Engineer: What is the target, and where does the binder sit?

Analyst: It is a PTS EIIA type-2 domain-containing protein from Enterobacterales. The site combines a largely hydrophobic helix face with neighboring strands and charged loops. Every structure and change in binding here is a prediction, not a measurement.

Engineer: The target sequence is: MQLNSLLDARLLHLHQAPLQRDVLFRQIAGQLLSEELVTESYADALIAREQDHPTAMPLETMGVAIPHVDIEHIRQPKLVVVTCPEGIEFYQAEDPELTMRVQVIFFLLLNEKDAHLEFLMKLISLFQKTDEMNQLLSSASREAVMQLLANNLA

The starting binder, a helical minibinder, is: RRRLRRRERRRRRRLREIEELLEEFNSEEFEEYFERAVEEIYREFPGDDPHSAELADFAVDILADFFESLVRAELRRRRRRR

Predicted starting complex, target first:
């Protein structure tokens, strides 16, 4: 699988106003269902999995989260990126009793064995690049964000 | 310190759950794939930087989620073929 095929400008939601986590999840799931990228079971699975296994973690200057589901809910592999400068409340992966503000959310729609490790490694490497992450969060340009993501993830 | 111990216990429990699933799945190929993937993560993020250590642990947790999903899907596929 080519990692470029995960990127789609229509799946970038930049400078989203703050929402409750599950409200955002249902809005994103609605888009993904209407575009036939996920199954009807995706929304409930996404909310349940984040509740059971939180994915938020702090980086140097911001919080990130990587909500995902079992592969059975994904029709087509994609990456959804949401940025929200004010942040959205998530439970922490490290300590699920604690919350934190998350400013960049990566929804992982993956369903192929060989792509998981390569993509995950590139994504985690991006988390180490503080200037790139700050640029990602601050940008209001879909074109600029697509280029940044292609440079780091494809 | 208490948070570090909780995190270590949760990770240990998670990895043990994957090991049990691997025994049920009984596939050297998938077991070797998971072991090598975990080794590669810790090689890329070796932990001499505190940020890198947290990233490695986080990546292993996410990898385990996807690996478990792949194994369960293949087990369901095997049962349908039989």
């Amino acid at each position: 699988m080519q990692l470029n095929s995960l990127l789609d400008a229509r799946l970038l939601h930049l400078h989203q106003a703050p929402l409750q986590r599950d409200v955002l999840f249902r809005q994103i799931a609605g888009q993904l269902l209407s575009e036939e990228l996920v199954t009807e079971s995706y929304a409930d699975a996404l909310i349940a999995r984040e509740q059971d296994h939180p994915t938020a973690m702090p980086l140097e200057t911001m919080g990130v989260a990587i909500p995902h589901v079992d592969i059975e809910h994904i029709r087509q592999p994609k990456l959804v990126v949401v940025t929200c400068p004010e942040g959205i409340e998530f439970y922490q992966a490290e300590d699920p009793e604690l919350t934190m503000r998350v400013q960049v959310i990566f929804f992982l729609l993956l369903n192929e064995k060989d792509a998981h490790l390569e993509f995950l490694m590139k994504l985690i490497s991006l988390f180490q690049k503080t200037d790139e992450m700050n640029q990602l969060l601050s940008s209001a340009s879909r074109e600029a964000v697509m280029q940044l993501l292609a440079n780091n993830l494809a | 310190r208490r948070r570090l111990r909780r995190r270590e216990r949760r990770r240990r429990r998670r990895l043990r759950e994957i090991e049990e699933l691997l025994e049920e799945f009984n596939s050297e190929e998938f077991e070797e794939y998971f072991e090598r993937a975990v080794e590669e993560i810790y090689r890329e993020f070796p932990g001499d930087d505190p940020h890198s250590a947290e990233l490695a642990d986080f990546a292993v947790d996410i990898l385990a989620d996807f690996f478990e999903s792949l194994v369960r899907a293949e087990l369901r596929r095997r049962r349908r073929r039989r």

The first step puts leucine in place of Ala59 and glutamate in place of Ser69, both in the binder's third helix. What happens?

Analyst: Ala59 touches target Ile124, while Ser69 rests against target Asp70 and Ile71, hydrogen-bonding to the latter's backbone. The pair is predicted to impair binding. Leucine adds target Leu120 and Met121. Glutamate pairs with target Arg49 but loses the backbone bond and sits near negative Asp70, a plausible cost. Only steps that come out ahead carry forward, so the start remains the running best.

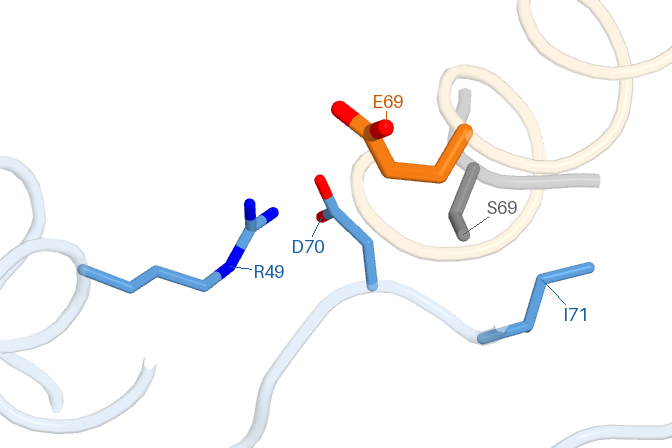
Glutamate in place of Ser69 (old side chain gray, new orange), with target Arg49, Asp70 and Ile71 in blue. Only one of the repeated predictions is pictured each time, with dashes for its possible hydrogen bonds; the text goes by what most predictions agree on, which may be fewer bonds.

Engineer: What about aspartate in place of Glu29 and isoleucine in place of Leu70?

Analyst: Glu29, in the second helix, forms a salt bridge with target Lys113; Leu70 touches target Ile71, Lys113 and His116. Predicted binding is about level. The bridge and the His116 contact disappear, so neither seems essential.

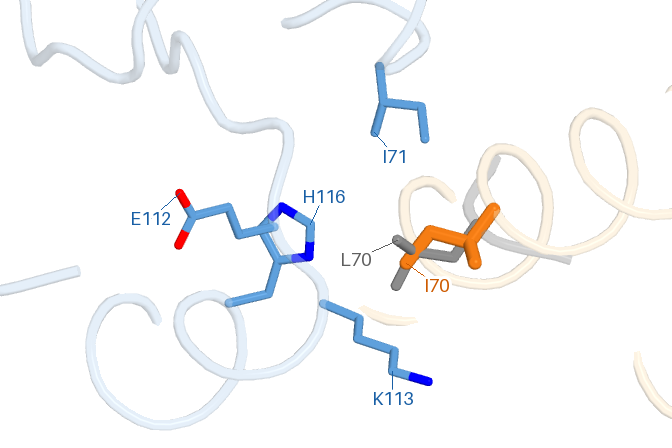
Isoleucine in place of Leu70, with target Ile71, Lys113 and His116.

Engineer: Valine in place of Arg10, glutamine in place of Phe58 and isoleucine in place of Phe66?

Analyst: Arg10, in the first helix, hydrogen-bonds to the target backbone at Ala93 and Glu94. Phe58 lies against target Thr55, Met57, Ile66, Ala93 and Ile124, and Phe66 against His68, Leu108, Leu110 and His116. This comes out behind in the prediction. Valine makes no lasting contact, glutamine keeps only Met57, and isoleucine only Leu110. Reduced hydrophobic coverage probably contributes.

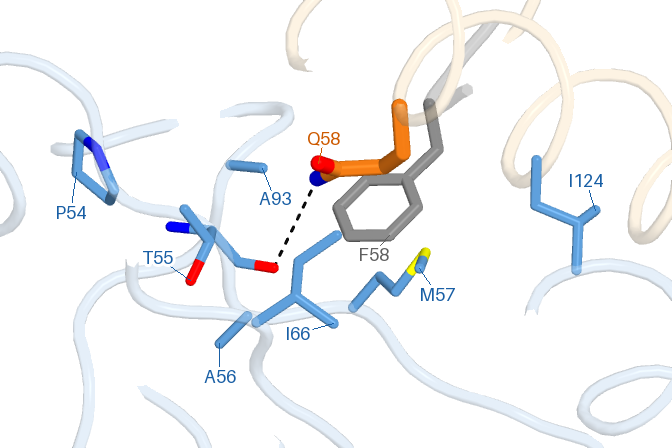
Glutamine in place of Phe58, with target Thr55, Met57, Ile66 and Ile124.

Engineer: Glycine in place of Arg6, proline in place of Tyr33 and tryptophan in place of Phe45?

Analyst: Arg6 pairs with target Glu97, and Tyr33 bonds to target Lys113's backbone. Phe45, in a loop, covers target Met121, Ile124, Ser125 and Gln128. The prediction hardly moves. Glycine and proline lose their contacts, while tryptophan keeps the patch and hydrogen-bonds to Gln128, so a larger ring apparently fits.

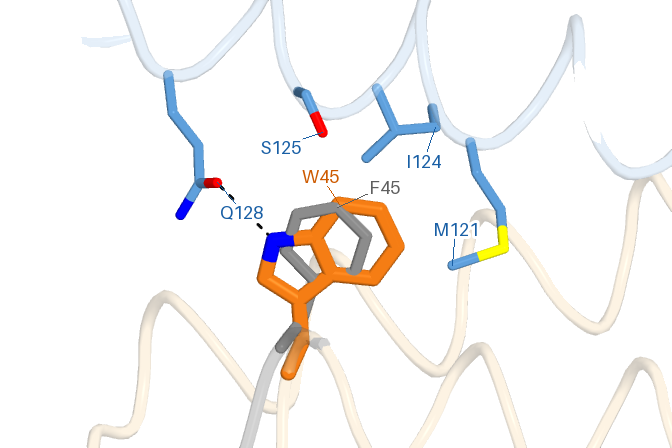
Tryptophan in place of Phe45, with target Met121, Ile124, Ser125 and Gln128.

Engineer: Tyrosine in place of Arg3, glutamate in place of Arg7 and tyrosine in place of Phe30?

Analyst: Arg3 grazes target Asp95 and Leu98, Arg7 pairs with target Glu94, and Phe30 touches target Lys113. Computed binding stays similar. The new residues touch Asp95, Glu94 and Lys113 respectively, and the lost salt bridge appears dispensable.

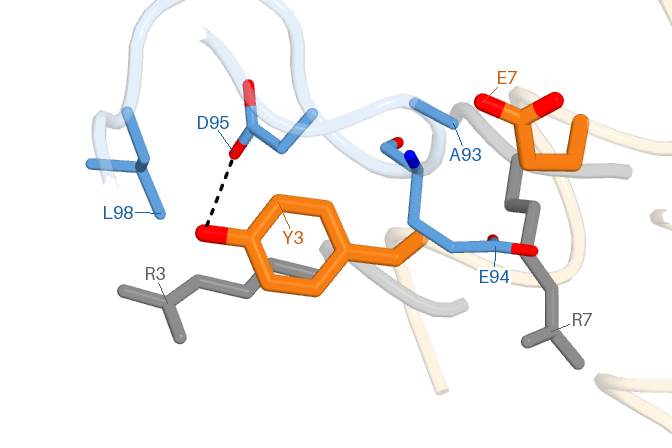
Tyrosine in place of Arg3 and glutamate in place of Arg7, with target Glu94 and Asp95.

Engineer: Isoleucine in place of Ala37, serine in place of Glu54 and valine in place of Ala73?

Analyst: The alanines touch target Leu117 and Ile71 respectively, and Glu54 sits near the like charge of target Glu94. The step is computed to be neutral. The branched residues find no new partners, and serine only skims Met57 and Glu94. Removing the repulsion is not enough in this combination.

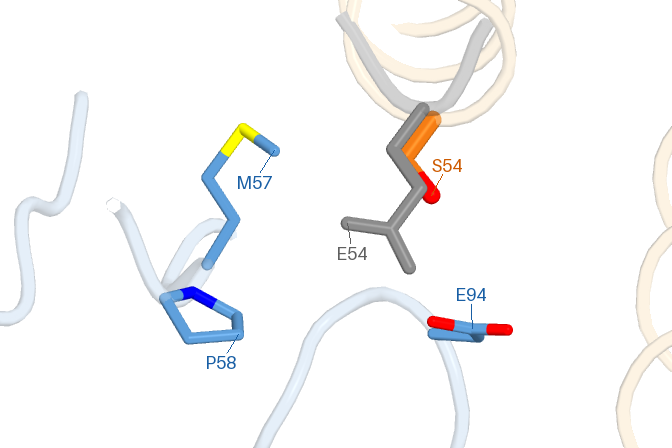
Serine in place of Glu54, with target Met57 and Glu94.

Engineer: Asparagine in place of Arg7, histidine in place of Arg10 and leucine in place of Phe58?

Analyst: The arginines hold the target's Glu94 loop, and Phe58 fills the patch around target Met57. Predicted binding is much the same. Asparagine hydrogen-bonds to Glu94, histidine disengages, and leucine retains Met57 and Ile66, suggesting that an aliphatic side chain can serve.

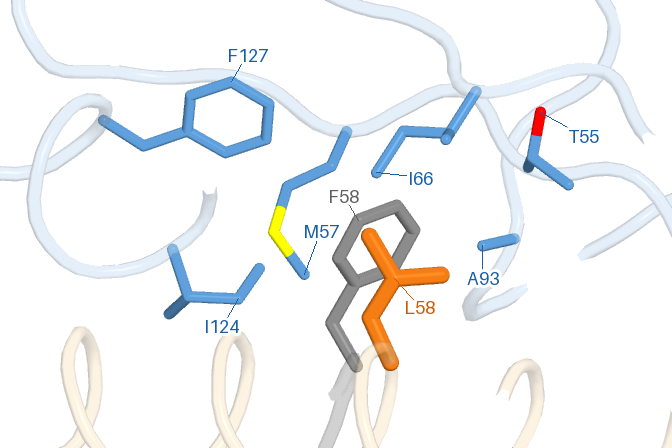
Leucine in place of Phe58, with target Met57, Ile66 and Ile124.

Engineer: Alanine in place of Leu55, methionine in place of Phe58 and arginine in place of Ser69?

Analyst: Leu55 nestles against target Met57, Ile124, Phe127 and Gln128, beside Phe58's patch; Ser69 bonds to target Ile71. These are predicted to diminish binding sharply. Alanine scarcely reaches the target, and methionine loses Ala93 and Ile124. Arginine trades the backbone bond for a bridge to target Asp70, near positive Arg49. Emptying Leu55's space is a likely cost, though it isn't isolated.

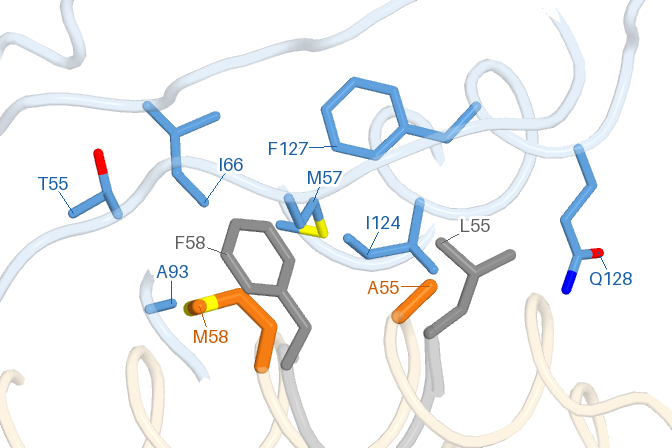
Methionine in place of Phe58 and alanine in place of Leu55, with target Met57, Ile124 and Phe127.

Engineer: Histidine in place of Arg3 and arginine in place of Tyr33?

Analyst: Arg3 only brushes the target, while Tyr33 leans on and bonds to target Lys113. The prediction shows no real change. Histidine stays marginal and arginine finds no stable partner, so Tyr33 seems to contribute little.

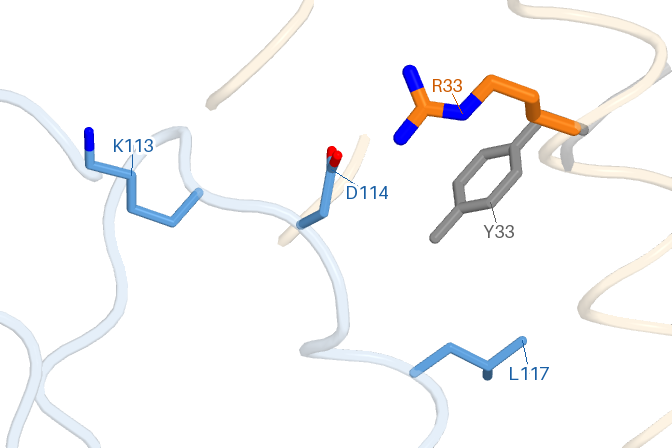
Arginine in place of Tyr33, with target Lys113, Asp114 and Leu117.

Engineer: Asparagine in place of Phe30, valine in place of Ala59 and glycine in place of Ser69?

Analyst: The originals touch target Lys113, Ile124 and the Asp70–Ile71 loop, respectively. The combination is computed to be unfavorable. Asparagine bonds to Lys113 and valine adds Leu120, but glycine loses the Ile71 bond and may loosen the helix. As in the first step, enlarging Ala59 could also be responsible.

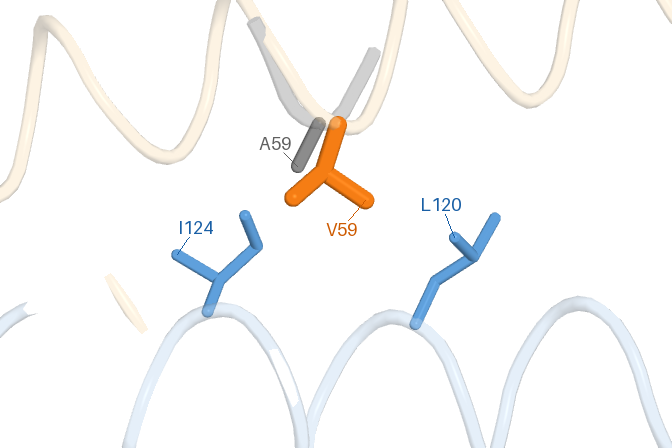
Valine in place of Ala59, with target Leu120 and Ile124.

Engineer: Valine in place of Ile41 and proline in place of Leu63?

Analyst: Ile41 rests on target Leu117 and Met121; Leu63 lightly meets Leu117 and Leu120. This comes out far behind in the prediction. No reliable bound arrangement emerges, so new contacts can't be read. Proline lacks a backbone amide hydrogen and probably disrupts the third helix.

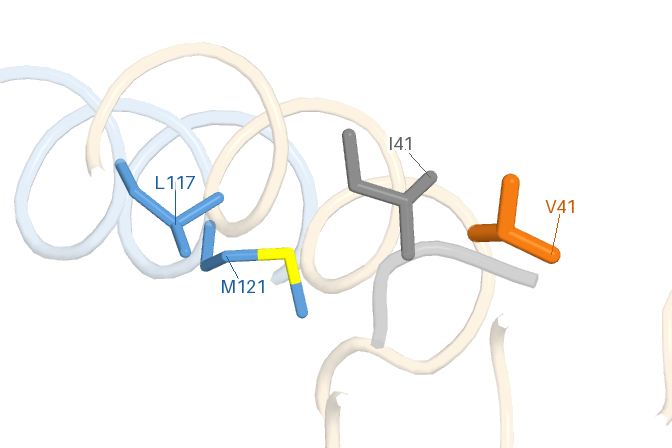
Valine in place of Ile41, overlaid on the earlier design's pose, with target Leu117 and Met121.

Engineer: Methionine in place of His51, arginine in place of Glu54 and valine in place of Leu70?

Analyst: His51 grazes target Pro58 and Leu59, Glu54 faces target Glu94, and Leu70 touches target Ile71, Lys113 and His116. The step is predicted to boost binding and becomes the running best. Methionine settles against Leu59, arginine touches target Met57 and bridges to Glu94, and valine keeps Ile71 and Lys113. Turning repulsion into attraction plausibly helps, as may the methionine.

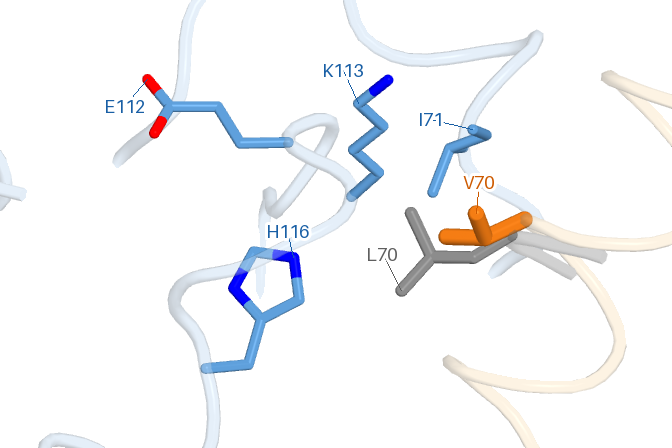
Valine in place of Leu70, with target Ile71, Lys113 and His116.

Engineer: From there, methionine in place of Phe58, threonine in place of Ile62 and valine in place of Ala73?

Analyst: Phe58 occupies the target's Met57 patch, Ile62 touches target His68 and Leu120, and Ala73 skims target Ile71. Predicted binding holds steady. Methionine reaches Met57, Ile66, Ile124 and Phe127; threonine meets Ile66 and Leu120; valine touches Ile71. Methionine thus seems tolerable, which points the earlier sharp loss toward binder positions 55 and 69.

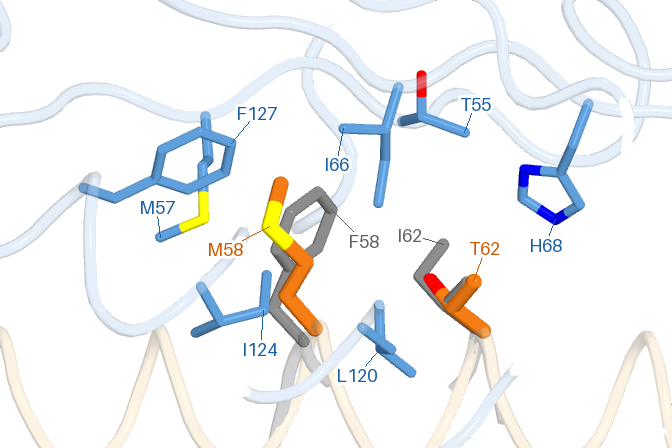
Methionine in place of Phe58 and threonine in place of Ile62, with target Met57, Ile66 and Leu120.

Engineer: Tyrosine in place of Glu40, leucine in place of Arg54 and leucine in place of Phe58?

Analyst: Glu40 brushes target Leu117 and Met121, Arg54 bridges to target Glu94, and Phe58 spans target Met57 and Ile124. Together these are predicted to impair binding. Tyrosine rests on Met121, Leu54 touches Glu94 without pairing, and Leu58 loses Ala93 and Ile124. Since Leu58 is tolerated in an earlier step, the lost salt bridge is the likelier cause.

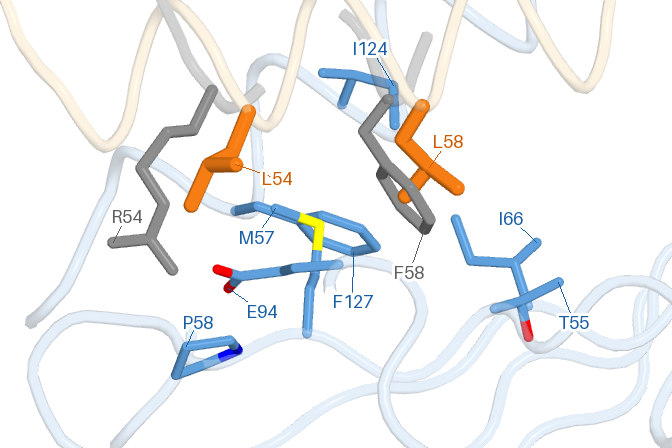
Leucines in place of Phe58 and Arg54, with target Met57, Ile66 and Glu94.

Engineer: Lysine in place of Arg3 and arginine in place of Glu40?

Analyst: In the running best, Arg3 pairs with target Asp95 and touches Leu98, while Glu40 is marginal. The computed result is a tie. Lysine loses its bridge, and arginine gains one with target Glu118 while touching Met121. They may cancel, or both may matter little.

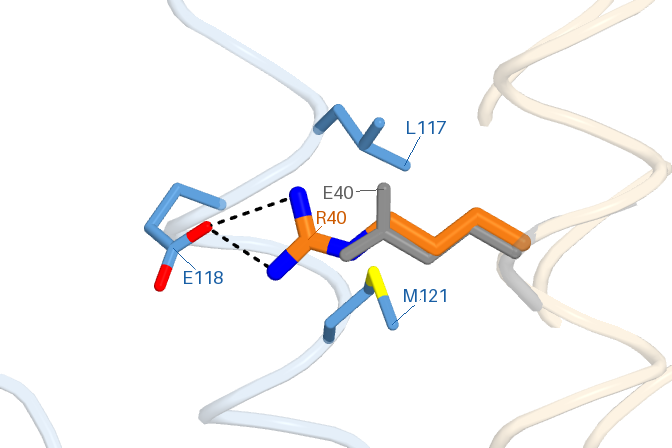
Arginine in place of Glu40, with target Leu117, Glu118 and Met121.

Engineer: And lysine in place of Arg14, again with arginine in place of Glu40?

Analyst: Arg14 has no lasting target contact, and Glu40 only faint ones. Predicted binding is essentially unchanged. Lysine stays unengaged and the Glu118 bridge forms again, so that bridge seems to add little, perhaps because water competes for it.

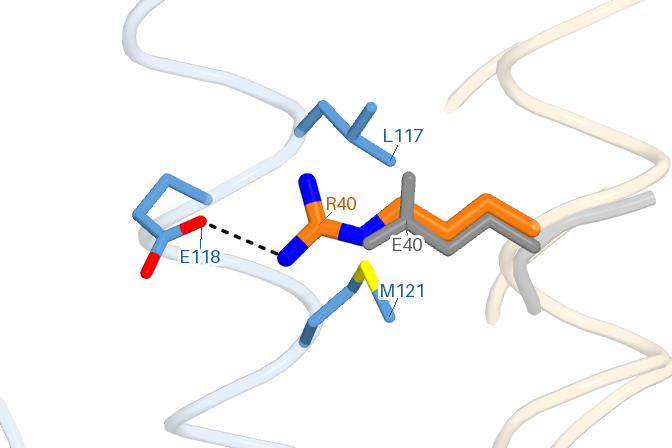
Arginine in place of Glu40, with target Glu118 and Met121.

Engineer: Lysine in place of Arg3 and phenylalanine in place of Leu63?

Analyst: Arg3 pairs with target Asp95, and Leu63 hardly reaches target Leu117 and Leu120. This is predicted to improve binding and becomes the running best. Lysine gives up the bridge, while phenylalanine lies against target Ala115 and Leu117. Lys3 also appears in a neutral step, so the ring filling spare hydrophobic space is the probable source.

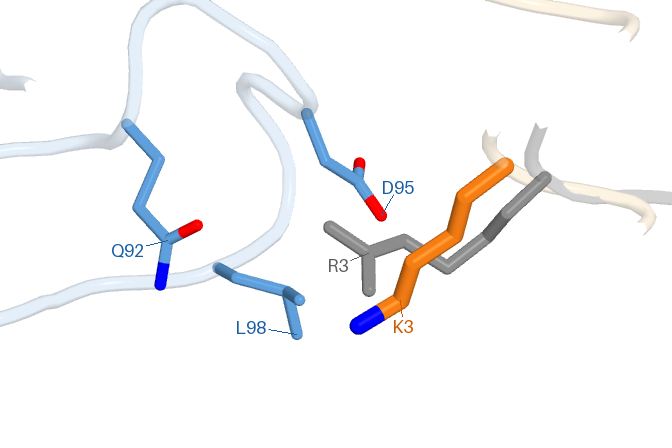
Lysine in place of Arg3, with target Gln92, Asp95 and Leu98.

Engineer: Phenylalanine in place of Arg6, serine in place of Ala37 and threonine in place of Ile62?

Analyst: Arg6 now bridges to target Asp95 and Glu97, Ala37 touches target Leu117, and Ile62 meets target His68 and Leu120. The prediction is about even. Phenylalanine lies along Glu94, Asp95 and Pro96, serine keeps Leu117, and threonine meets Ile66 and Leu120. Packing may compensate for the lost bridges.

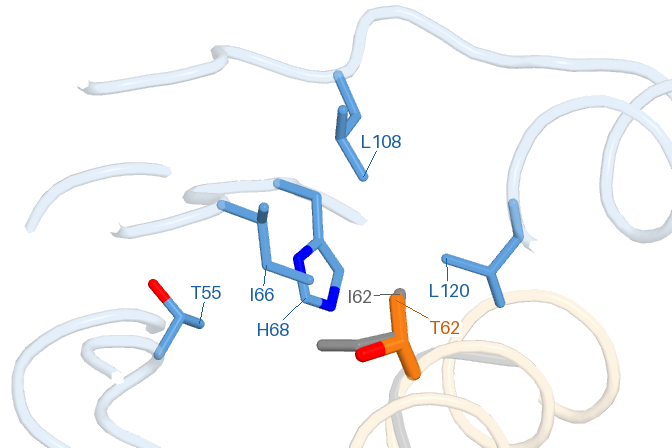
Threonine in place of Ile62, with target Ile66, His68 and Leu120.

Engineer: Tyrosine in place of Arg54, aspartate in place of Leu55 and glycine in place of Glu74?

Analyst: Arg54 pairs with target Glu94, Leu55 fills the space by target Met57 and Phe127, and Glu74 grazes target Lys113. The step is computed to be strongly unfavorable. Tyrosine keeps the packing without the bridge, and glycine contacts nothing. Aspartate touches Ile124 and bonds to Gln128 but loses Met57 and Phe127; a charge on this hydrophobic patch is probably costly.

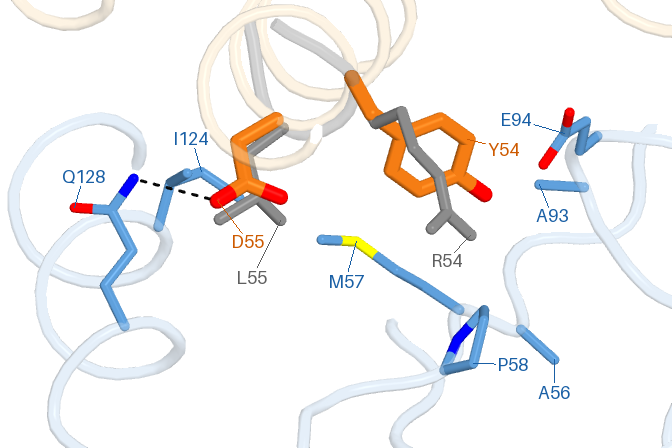
Aspartate in place of Leu55 and tyrosine in place of Arg54, with target Met57, Glu94, Ile124 and Gln128.

Engineer: Which design is best overall?

Analyst: The one carrying Lys3, Met51, Arg54, Phe63 and Val70. It comes out far ahead of the start in the prediction, with a confidently modelled interface.

Its sequence is: RRKLRRRERRRRRRLREIEELLEEFNSEEFEEYFERAVEEIYREFPGDDPMSARLADFAVDIFADFFESVVRAELRRRRRRR

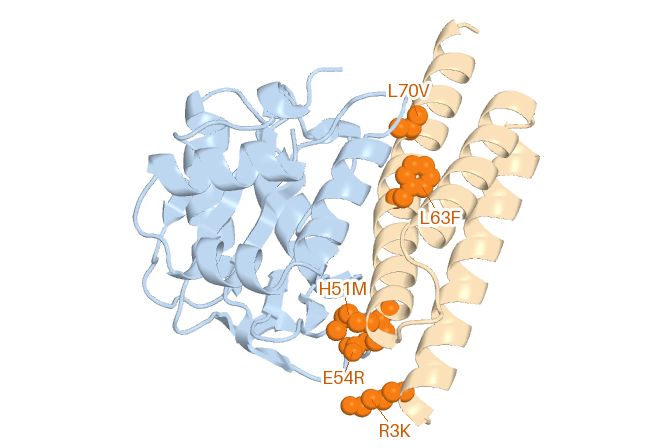
The final complex, target pale blue and binder pale orange, with side chains that differ from the start as orange spheres.

Engineer: So what does this target want from a binder?

Analyst: The predictions favor an intact third helix carrying hydrophobic side chains: leucine at 55 and a large nonpolar residue at 58 against target Met57 and Ile124, and phenylalanines at 63, against target Leu117, and 66, against Leu108 and Leu110. They favor arginine at 54 opposite target Glu94, and serine at 69 bonding to target Ile71's backbone. Binder Ile41 and Phe45 cover the target helix, and Asp65 engages target Arg49 and His68, while the first helix's salt bridges look replaceable.

Mutations come in groups, so individual roles are inferred. Still, the predictions argue against proline within the third helix, a tiny or charged residue at 55, and giving up Arg54 or Ser69.